Minibinder substitutions against a Solanum integrase core domain containing protein

The target was an integrase core domain containing protein from Solanum, possibly a single domain of it.

Target sequence: MATPASVKRSQSPTKPPLFNRQFYRWWKVRMRDYLMDEDIEVWNVICEGPSVPTMEVKDGEVTRVIVKTRQQYNDADKRLVEKNHKARKLLMCGISMNEYDLISYCELAKEIWDLLRTTYEGTEEIKKSKLDLVTTQFESFTIKEGESIHEMHTRFSTITNKLMFLEEPVPVCKQVSKILEILPRSWTNEFVIGDETRDLK

Starting binder: DRIKELIELLGRLYDELRKYYNLLKEEIDEMEEEDDDDDDDDEEEYEEYKELAERVLEQMERIQKLMDKLKQ

The two are predicted to dock like this:
């Protein structure tokens, strides 16, 4: 998959990459690399997450887990909270207004990361699968038995519109060539639009 | 009737090609006005646009001939 120019221009070694929902997988790789270069512990907090600091308290034979008060934090707890705050700040730096509403209530950097993944990762894979399917439909397009010209062109237009929506529009010349190729020879004279078969273009 | 539908389709294809040719011609004309001969990227793009414009004209001529025959 080619990297779009707008995504390339947003890449800076001193700034987090800007989020682009259409190119989530590219952003994910670049953001991971950026965070690891800045601070591996920040990246670890995003991957593994800090939970809220907790401690075990025994109640007879039963061990209970309670949330620590801030005064009960040890140095490791304080460090994880600090790294989570930094991770959250860096993730938020590149976020557009549309995504800000989605993630603004996440307190943990891991929550932000997981929410963006759940929201956008599947859409990119679905787009790629759909693009492969529709491209095959275009390449194998033929007129159906008993189909009118209008019905055929309607089906063709549906396919080209899908490709345009998937950001892979078919050039006009290719569209025309495909339509002329599929027309039955009995509908044209013997000076056929078969230059492709005779002259190897 | 099928011949009428085919002529209408060919007419629409011709019109789409004509619009595309006009856009290509505008780009080609702008490249010629800049008079910047030494940039390899500009020269390669210029030749690509000229080749594409020739192909578009050829398709338009094929469509026109086909429509003319069908109207006989």
């Amino acid at each position: 998959m080619a990297t779009p120019a707008s995504v390339k221009r947003s890449q800076s070694p001193t700034k987090p990459p800007l989020f682009n929902r259409q190119f989530y997988r590219w952003w994910k790789v670049r953001m991971r690399d950026y965070l690891m270069d800045e601070d591996i512990e920040v990246w670890n907090v995003i991957c593994e997450g800090p939970s809220v600091p907790t401690m075990e308290v025994k109640d007879g034979e039963v061990t209970r887990v309670i949330v620590k008060t801030r005064q009960q934090y040890n140095d490791a707890d304080k460090r994880l909270v600090e790294k989570n705050h930094k991770a959250r700040k860096l993730l938020m730096c590149g976020i557009s207004m549309n995504e800000y509403d989605l993630i603004s209530y996440c307190e943990l950097a891991k929550e932000i990361w997981d929410l963006l993944r759940t929201t956008y990762e599947g859409t990119e894979e679905i787009k790629k699968s759909k693009l492969d399917l529709v491209t095959t439909q275009f390449e194998s397009f033929t007129i159906k038995e008993g189909e009118s010209i209008h019905e055929m062109h309607t089906r063709f237009s549906t396919i080209t519109n899908k490709l345009m929506f998937l950001e892979e529009p078919v050039p006009v010349c290719k569209q025309v060539s495909k339509i002329l190729e599929i027309l039955p020879r009995s509908w044209t004279n013997e000076f056929v639009i078969g230059d492709e078969t005779r002259d190897l273009k | 009737d099928r011949i009428k539908e085919l002529i209408e389709l060919l007419g629409r294809l011709y019109d789409e090609l004509r619009k595309y040719y006009n856009l290509l011609k505008e780009e080609i004309d702008e490249m010629e006005e800049e008079d910047d001969d030494d940039d390899d990227d500009d020269e390669e793009e210029y030749e690509e646009y000229k080749e594409l414009a020739e192909r578009v004209l050829e398709q338009m001529e094929r469509i026109q001939k086909l429509m003319d025959k069908l109207k006989q």

Every structure and effect on binding reported here came from computation, not experiment.

Round 1. With L9W and K69H, the binder's predicted affinity fell sharply, and the starting design remained the incumbent. L9, on helix 1, had rested against target I149 and H153, and K69, on helix 2, against target N189. The variant could not be placed reliably. Tryptophan may have been too bulky for the leucine's site, but its effect was not isolated.

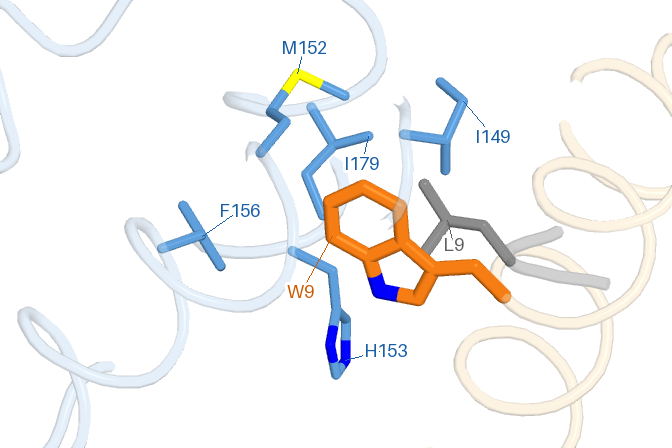
Binder L9W with target I149, M152, H153 and I179, showing the old side chain in gray, the new in orange and target residues in blue. Only one of the repeated predictions is pictured each time, with dashes for its possible hydrogen bonds; the description keeps to bonds found in a majority of the models.

Round 2. Engineered into the incumbent, L10F and Y20E tightened predicted binding, and both were kept. On helix 1, L10 had only grazed target L180, whereas F10 lay against L180 and L183, suggesting that the ring filled out this hydrophobic patch. E20 retained little of the tyrosine's contact with target V172. Elsewhere, binder L6 gained target I149, binder I63 gained target V176 and L180, and binder L66 lost target T188. Neither substitution could be credited alone.

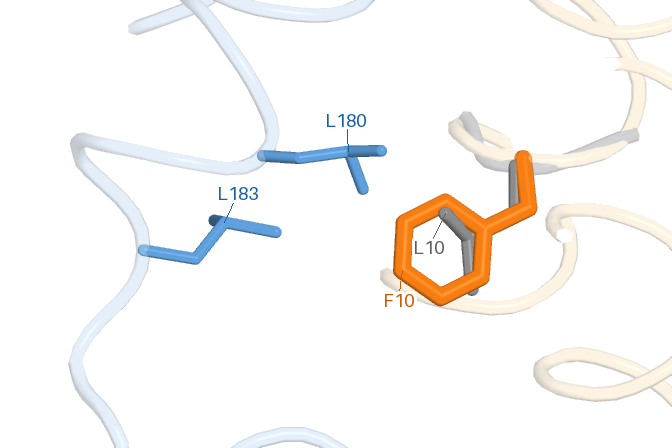
Binder L10F with target L180 and L183.

Round 3. Applied to the incumbent, R2Q and L9F disfavored modelled binding and were dropped. R2, at the start of helix 1, had leaned on target W187, which the shorter glutamine hardly reached. F9 added target I179 to the leucine's partners, but the binder shifted: its K69 met target F191, while its E5 and L6 lost target I149. The losses plausibly outweighed the gains.

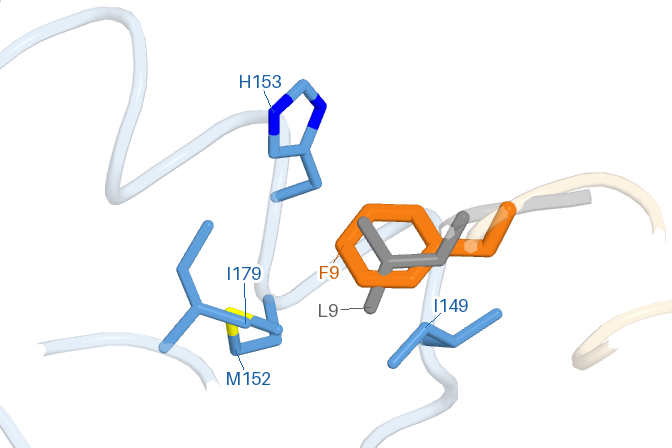
Binder L9F with target I149, M152, H153 and I179.

Round 4. The variant with R12K, V56S and R62T was compared with the incumbent. Its predicted binding was judged better, and it became the new incumbent. K12, like R12, only brushed target H150 and H153. On helix 2, S56 kept little of the valine's contact with target C173, and T62 lost the arginine's faint touch on target L180. Binder L52 and R55 now met target P171 and C173 respectively, while binder I63 left target V176. The smaller side chains may have let helix 2 settle differently.

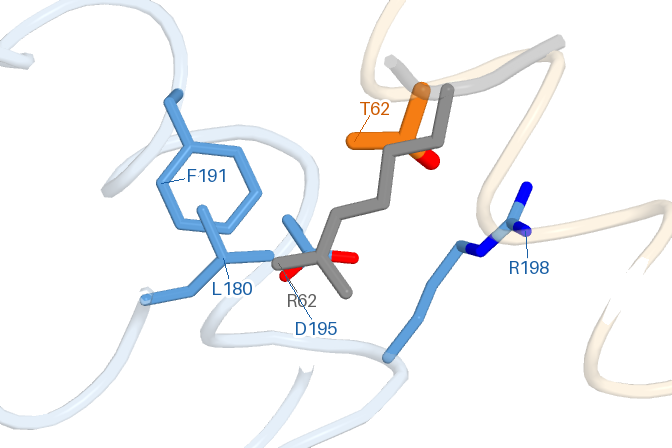
Binder R62T with target L180, F191, D195 and R198.

Round 5. The bottom line on E58Q and Q59G was predicted binding essentially unaffected, so the incumbent stayed. On helix 2, Q59 had contacted target C173 and V176 and hydrogen-bonded to the C173 backbone and S177. Glycine gave all this up and merely skimmed target L200, while Q58 came lightly against target D199 and L200. Binder I63 regained target V176, perhaps compensating, although binder R55 approached the similarly charged target K174.

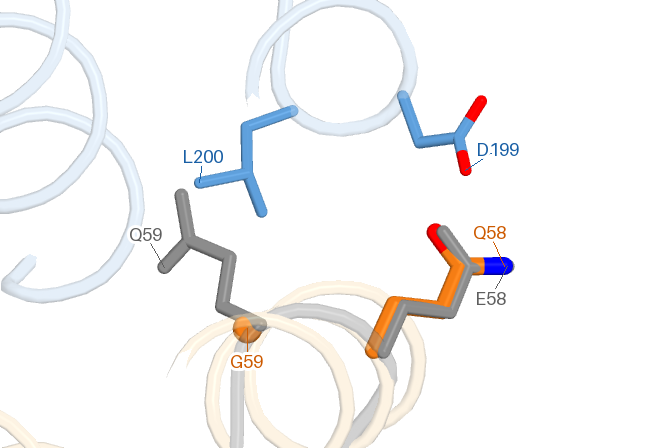
Binder Q59G and E58Q with target D199 and L200, the old binder overlaid on the new pose.

Round 6. With F10L, E16I and L66A, computed affinity fell, and the variant was discarded. Restoring L10 reduced the ring's contacts with target L180 and L183 to a slight touch on L180. I16 engaged target V172 and A66 still reached target F191, but the binder moved, separating its L17 from target C173 and its L52 from target P171. The result fitted a role for F10 without isolating it.

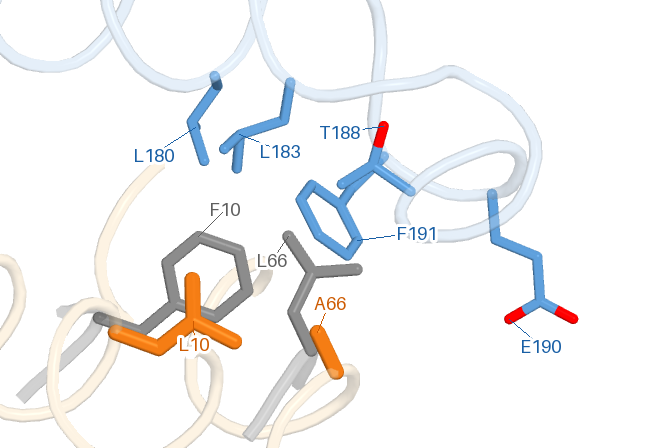
Binder L66A and F10L with target L180, L183 and F191.

Round 7. Introduced into the incumbent, E16Q, D41E and E44M preserved predicted binding and were not adopted. Q16 kept the glutamate's marginal contact with target V172, though not with H153. Positions 41 and 44, on helix 2, had no lasting target contact before or after, which probably explained the tolerance.

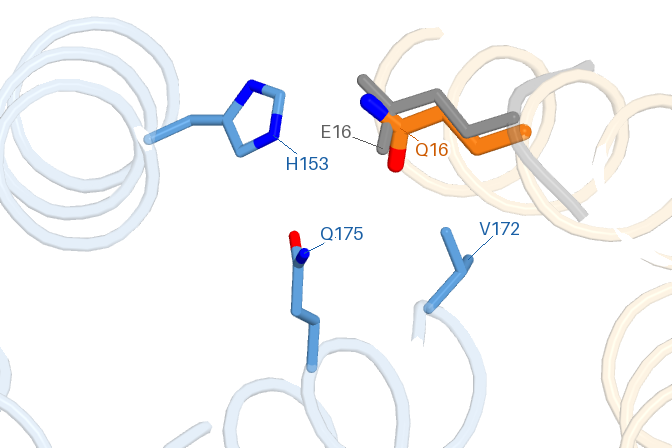
Binder E16Q with target H153, V172 and Q175.

Round 8. Applied together, R2E, L9Q and L17Y strongly disfavored predicted binding and were rejected. L17, on helix 1, had nestled among target V172, C173 and V176. The binder now sat differently, with Y17 touching and hydrogen-bonding to target H153. Q9 kept target I149 but lost H153, and E2 still met target W187. Replacing the leucines with a polar amide and a large phenol may have spoiled the original hydrophobic fit.

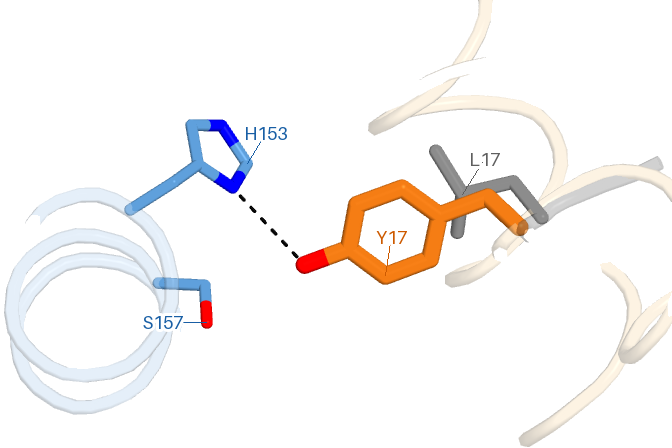
Binder L17Y with target H153 and S157, the old binder overlaid on the new pose.

Round 9. The variant with L9F, L13F and Q59N was set against the incumbent. Its modelled binding was judged worse, and it was dropped. On helix 1, F9 added target I179, and F13 added target H153 to V176 and I179. N59 kept the glutamine's hydrogen bonds. However, the binder shifted, and despite gains elsewhere its E5 lost target I149 and its F10 lost target L180. The larger rings may have displaced their neighbors.

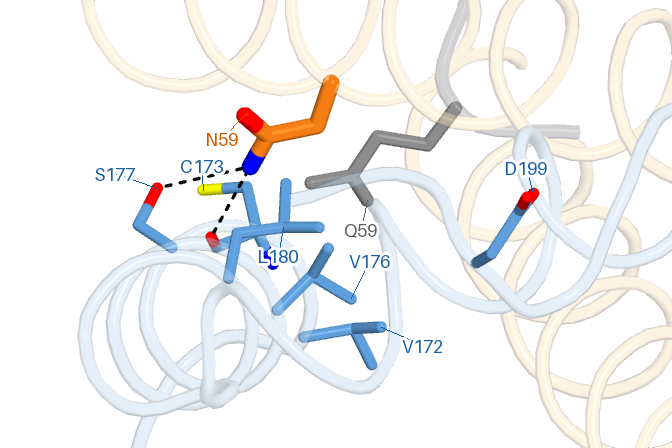
Binder Q59N with target C173, V176 and S177.

Round 10. For E5D, Q59D and L66Y, the bottom line was little change in expected binding, and none was kept. D5 still met target I149. D59 lost the glutamine's hydrogen bonds and only grazed target C173, while Y66 reached target L180 as well as F191. Binder E45, Y49 and I63 gained contacts with target K8, T3 and V176 respectively, so gains may have balanced losses.

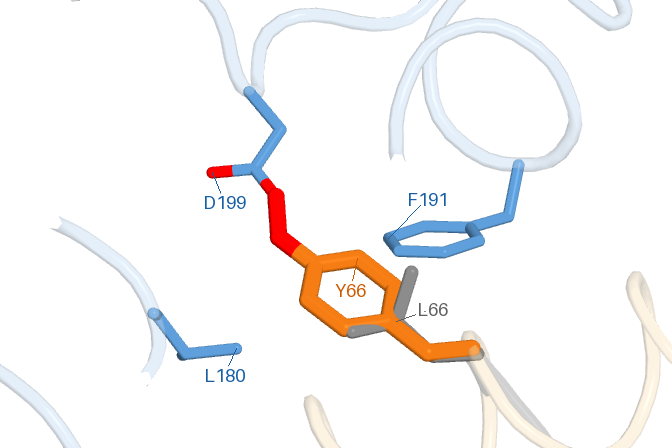
Binder L66Y with target L180, F191 and D199, the old binder overlaid on the new pose.

Round 11. With E16L and E20V, predicted affinity fell, and the incumbent was retained. In the incumbent, E20 lay against target P171 and V172 and hydrogen-bonded to the V172 backbone. Valine's side chain could not make that bond and touched only V172, which L16 scarcely reached. The binder slid, and its L52 lost target P171. The glutamate may have helped position this end of helix 1.

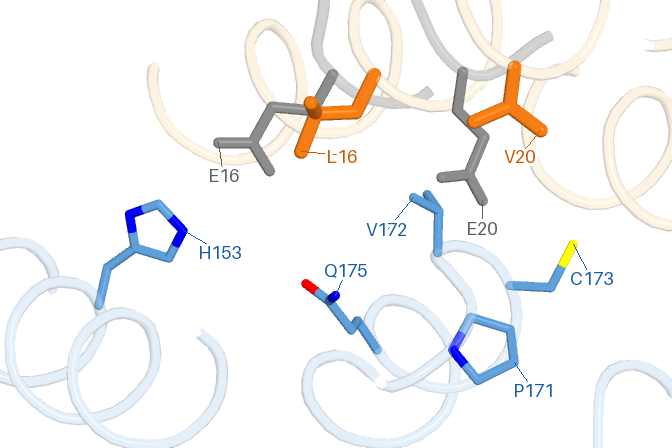
Binder E20V and E16L with target H153, P171 and V172.

Round 12. Built into the incumbent, Q59N and K69R preserved computed binding but were not carried forward. N59 retained the hydrogen bonds to target C173 and S177, and R69 brushed target E190 where lysine had had no stable partner. Binder E20 gained a hydrogen bond to the target C173 backbone, and binder I63 reached target V176. This tolerance of Q59N pointed toward the phenylalanines as the problem in round 9.

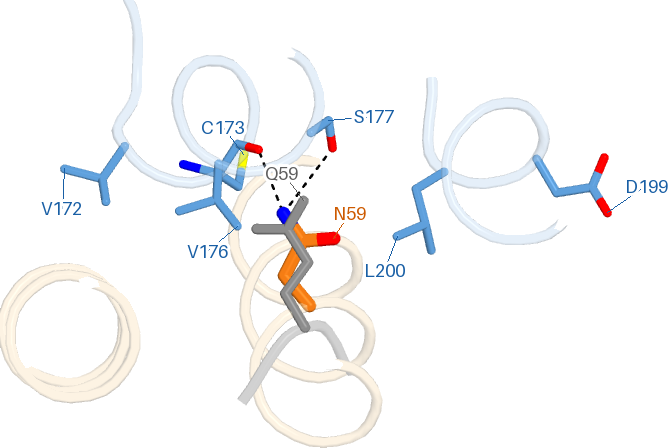
Binder Q59N with target V172, C173, V176 and S177.

Round 13. Applied to the incumbent, I7L, E45Q and E54I were predicted to be binding-neutral and were left out. Position 7 on helix 1 and positions 45 and 54 on helix 2 made no persistent target contact in either design, so their chemistry presumably mattered little to the interface.

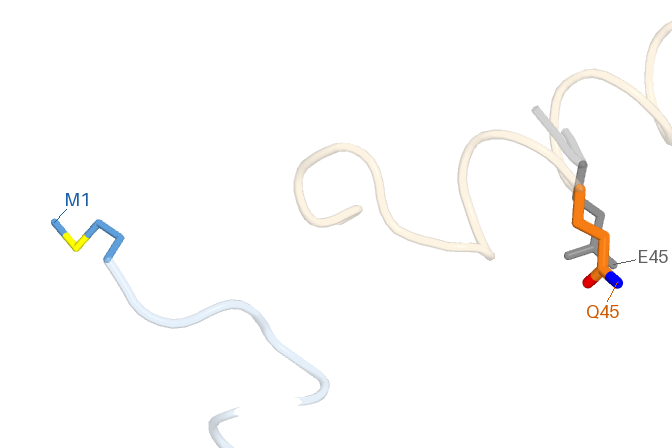
Binder E45Q with target M1.

Round 14. The variant with E16S, L17Y and E45F was weighed against the incumbent. Its predicted binding was judged far worse, and it was rejected. No dependable model of the complex emerged. Of the replaced residues, only L17 had been firmly engaged, with target V172, C173 and V176. As in round 8, an oversized tyrosine was a likely but unproven cause.

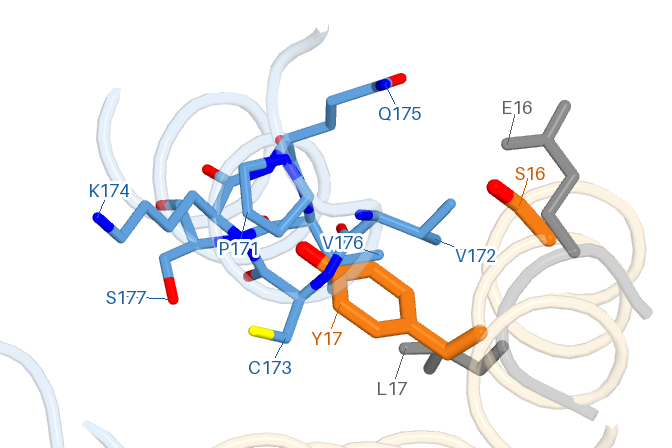
Binder L17Y and E16S with target V172, C173 and V176, the variant overlaid on the earlier design's pose.

Round 15. The bottom line on E5Q, L9H and L13H was much poorer predicted binding, and the incumbent stood. The binder took up another orientation, in which H13 hydrogen-bonded to target H150 and H153 instead of covering V176 and I179. H9 kept only target I149, and Q5 lost it. The new polar bonds apparently could not replace the leucines' hydrophobic packing.

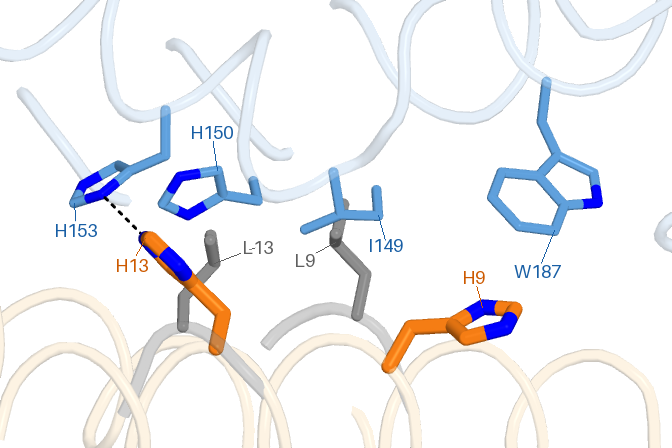
Binder L13H and L9H with target I149, H150 and H153, the old binder overlaid on the new pose.

Round 16. With R2H, E5I and L52I, modelled affinity fell steeply, and none was retained. H2, I5 and I52 met target W187, I149 and P171 respectively, just as their predecessors had, so the contacts did not explain the loss.

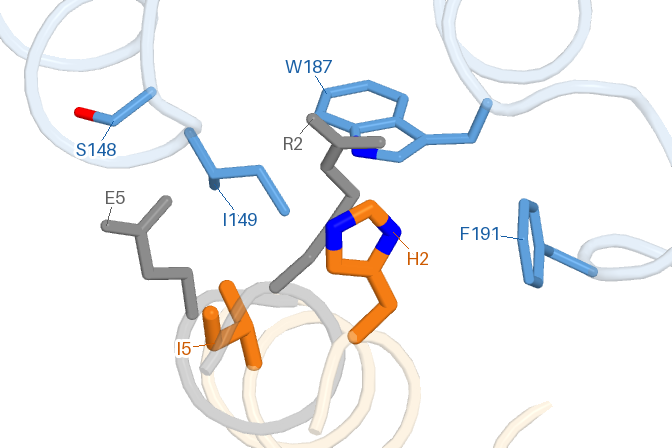
Binder R2H and E5I with target S148, I149, W187 and F191.

Round 17. Engineered into the incumbent, R2H, E5Y and D42I loosened predicted binding and were dropped. H2 still lay against target W187, but Y5 lost the glutamate's contact with target I149, and the binder shifted. Position 42, on helix 2, stayed unengaged. Together with round 16, this suggested that the start of helix 1 was sensitive, without separating positions 2 and 5.

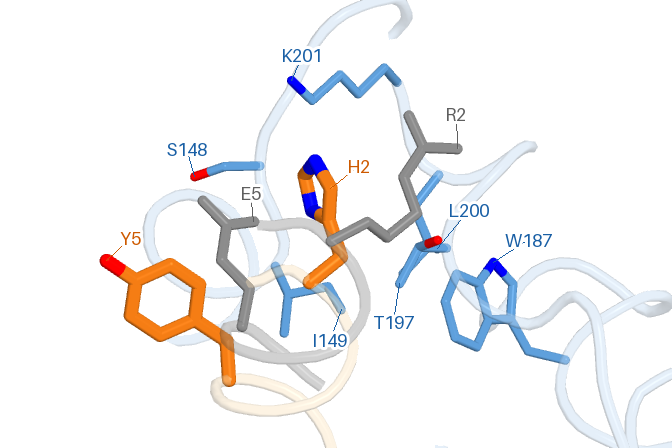
Binder R2H and E5Y with target S148, I149 and W187.

The best design was that of round 4, carrying L10F, R12K, Y20E, V56S and R62T. Its predicted binding was far better than the starting design's, and its interface was modelled with confidence.

Final binder: DRIKELIELFGKLYDELRKEYNLLKEEIDEMEEEDDDDDDDDEEEYEEYKELAERSLEQMETIQKLMDKLKQ

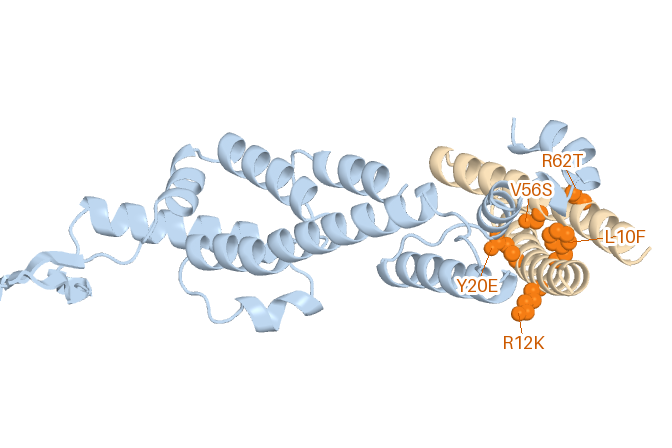
The whole final complex, with the target pale blue, the binder pale orange and side chains that differ from the start as orange spheres.

The predictions favored a hydrophobic stripe along binder helix 1: L6 against target I149, L183 and W187; L9 against target I149 and H153; F10 against target L180 and L183; L13 against target V176 and I179; and L17 against target V172, C173 and V176. An aromatic ring appeared to suit position 10. By contrast, every variant with an aromatic or polar replacement at 9, 13 or 17 fared worse, though always alongside other substitutions. At the stripe's ends, the models favored keeping binder R2 on target W187, an acidic residue at position 5 beside target I149, and binder E20 hydrogen-bonded to the target V172 backbone.

On helix 2, binder L52, R55, I63 and L66 supported the interface at target P171, C173, L180 and F191 respectively, and small polar residues at 56 and 62 accompanied a predicted gain. Binder Q59 seemed replaceable despite its hydrogen bonds. Above all, the predictions favored avoiding extra bulk or polarity at the helix 1 leucines, even when it brought new contacts.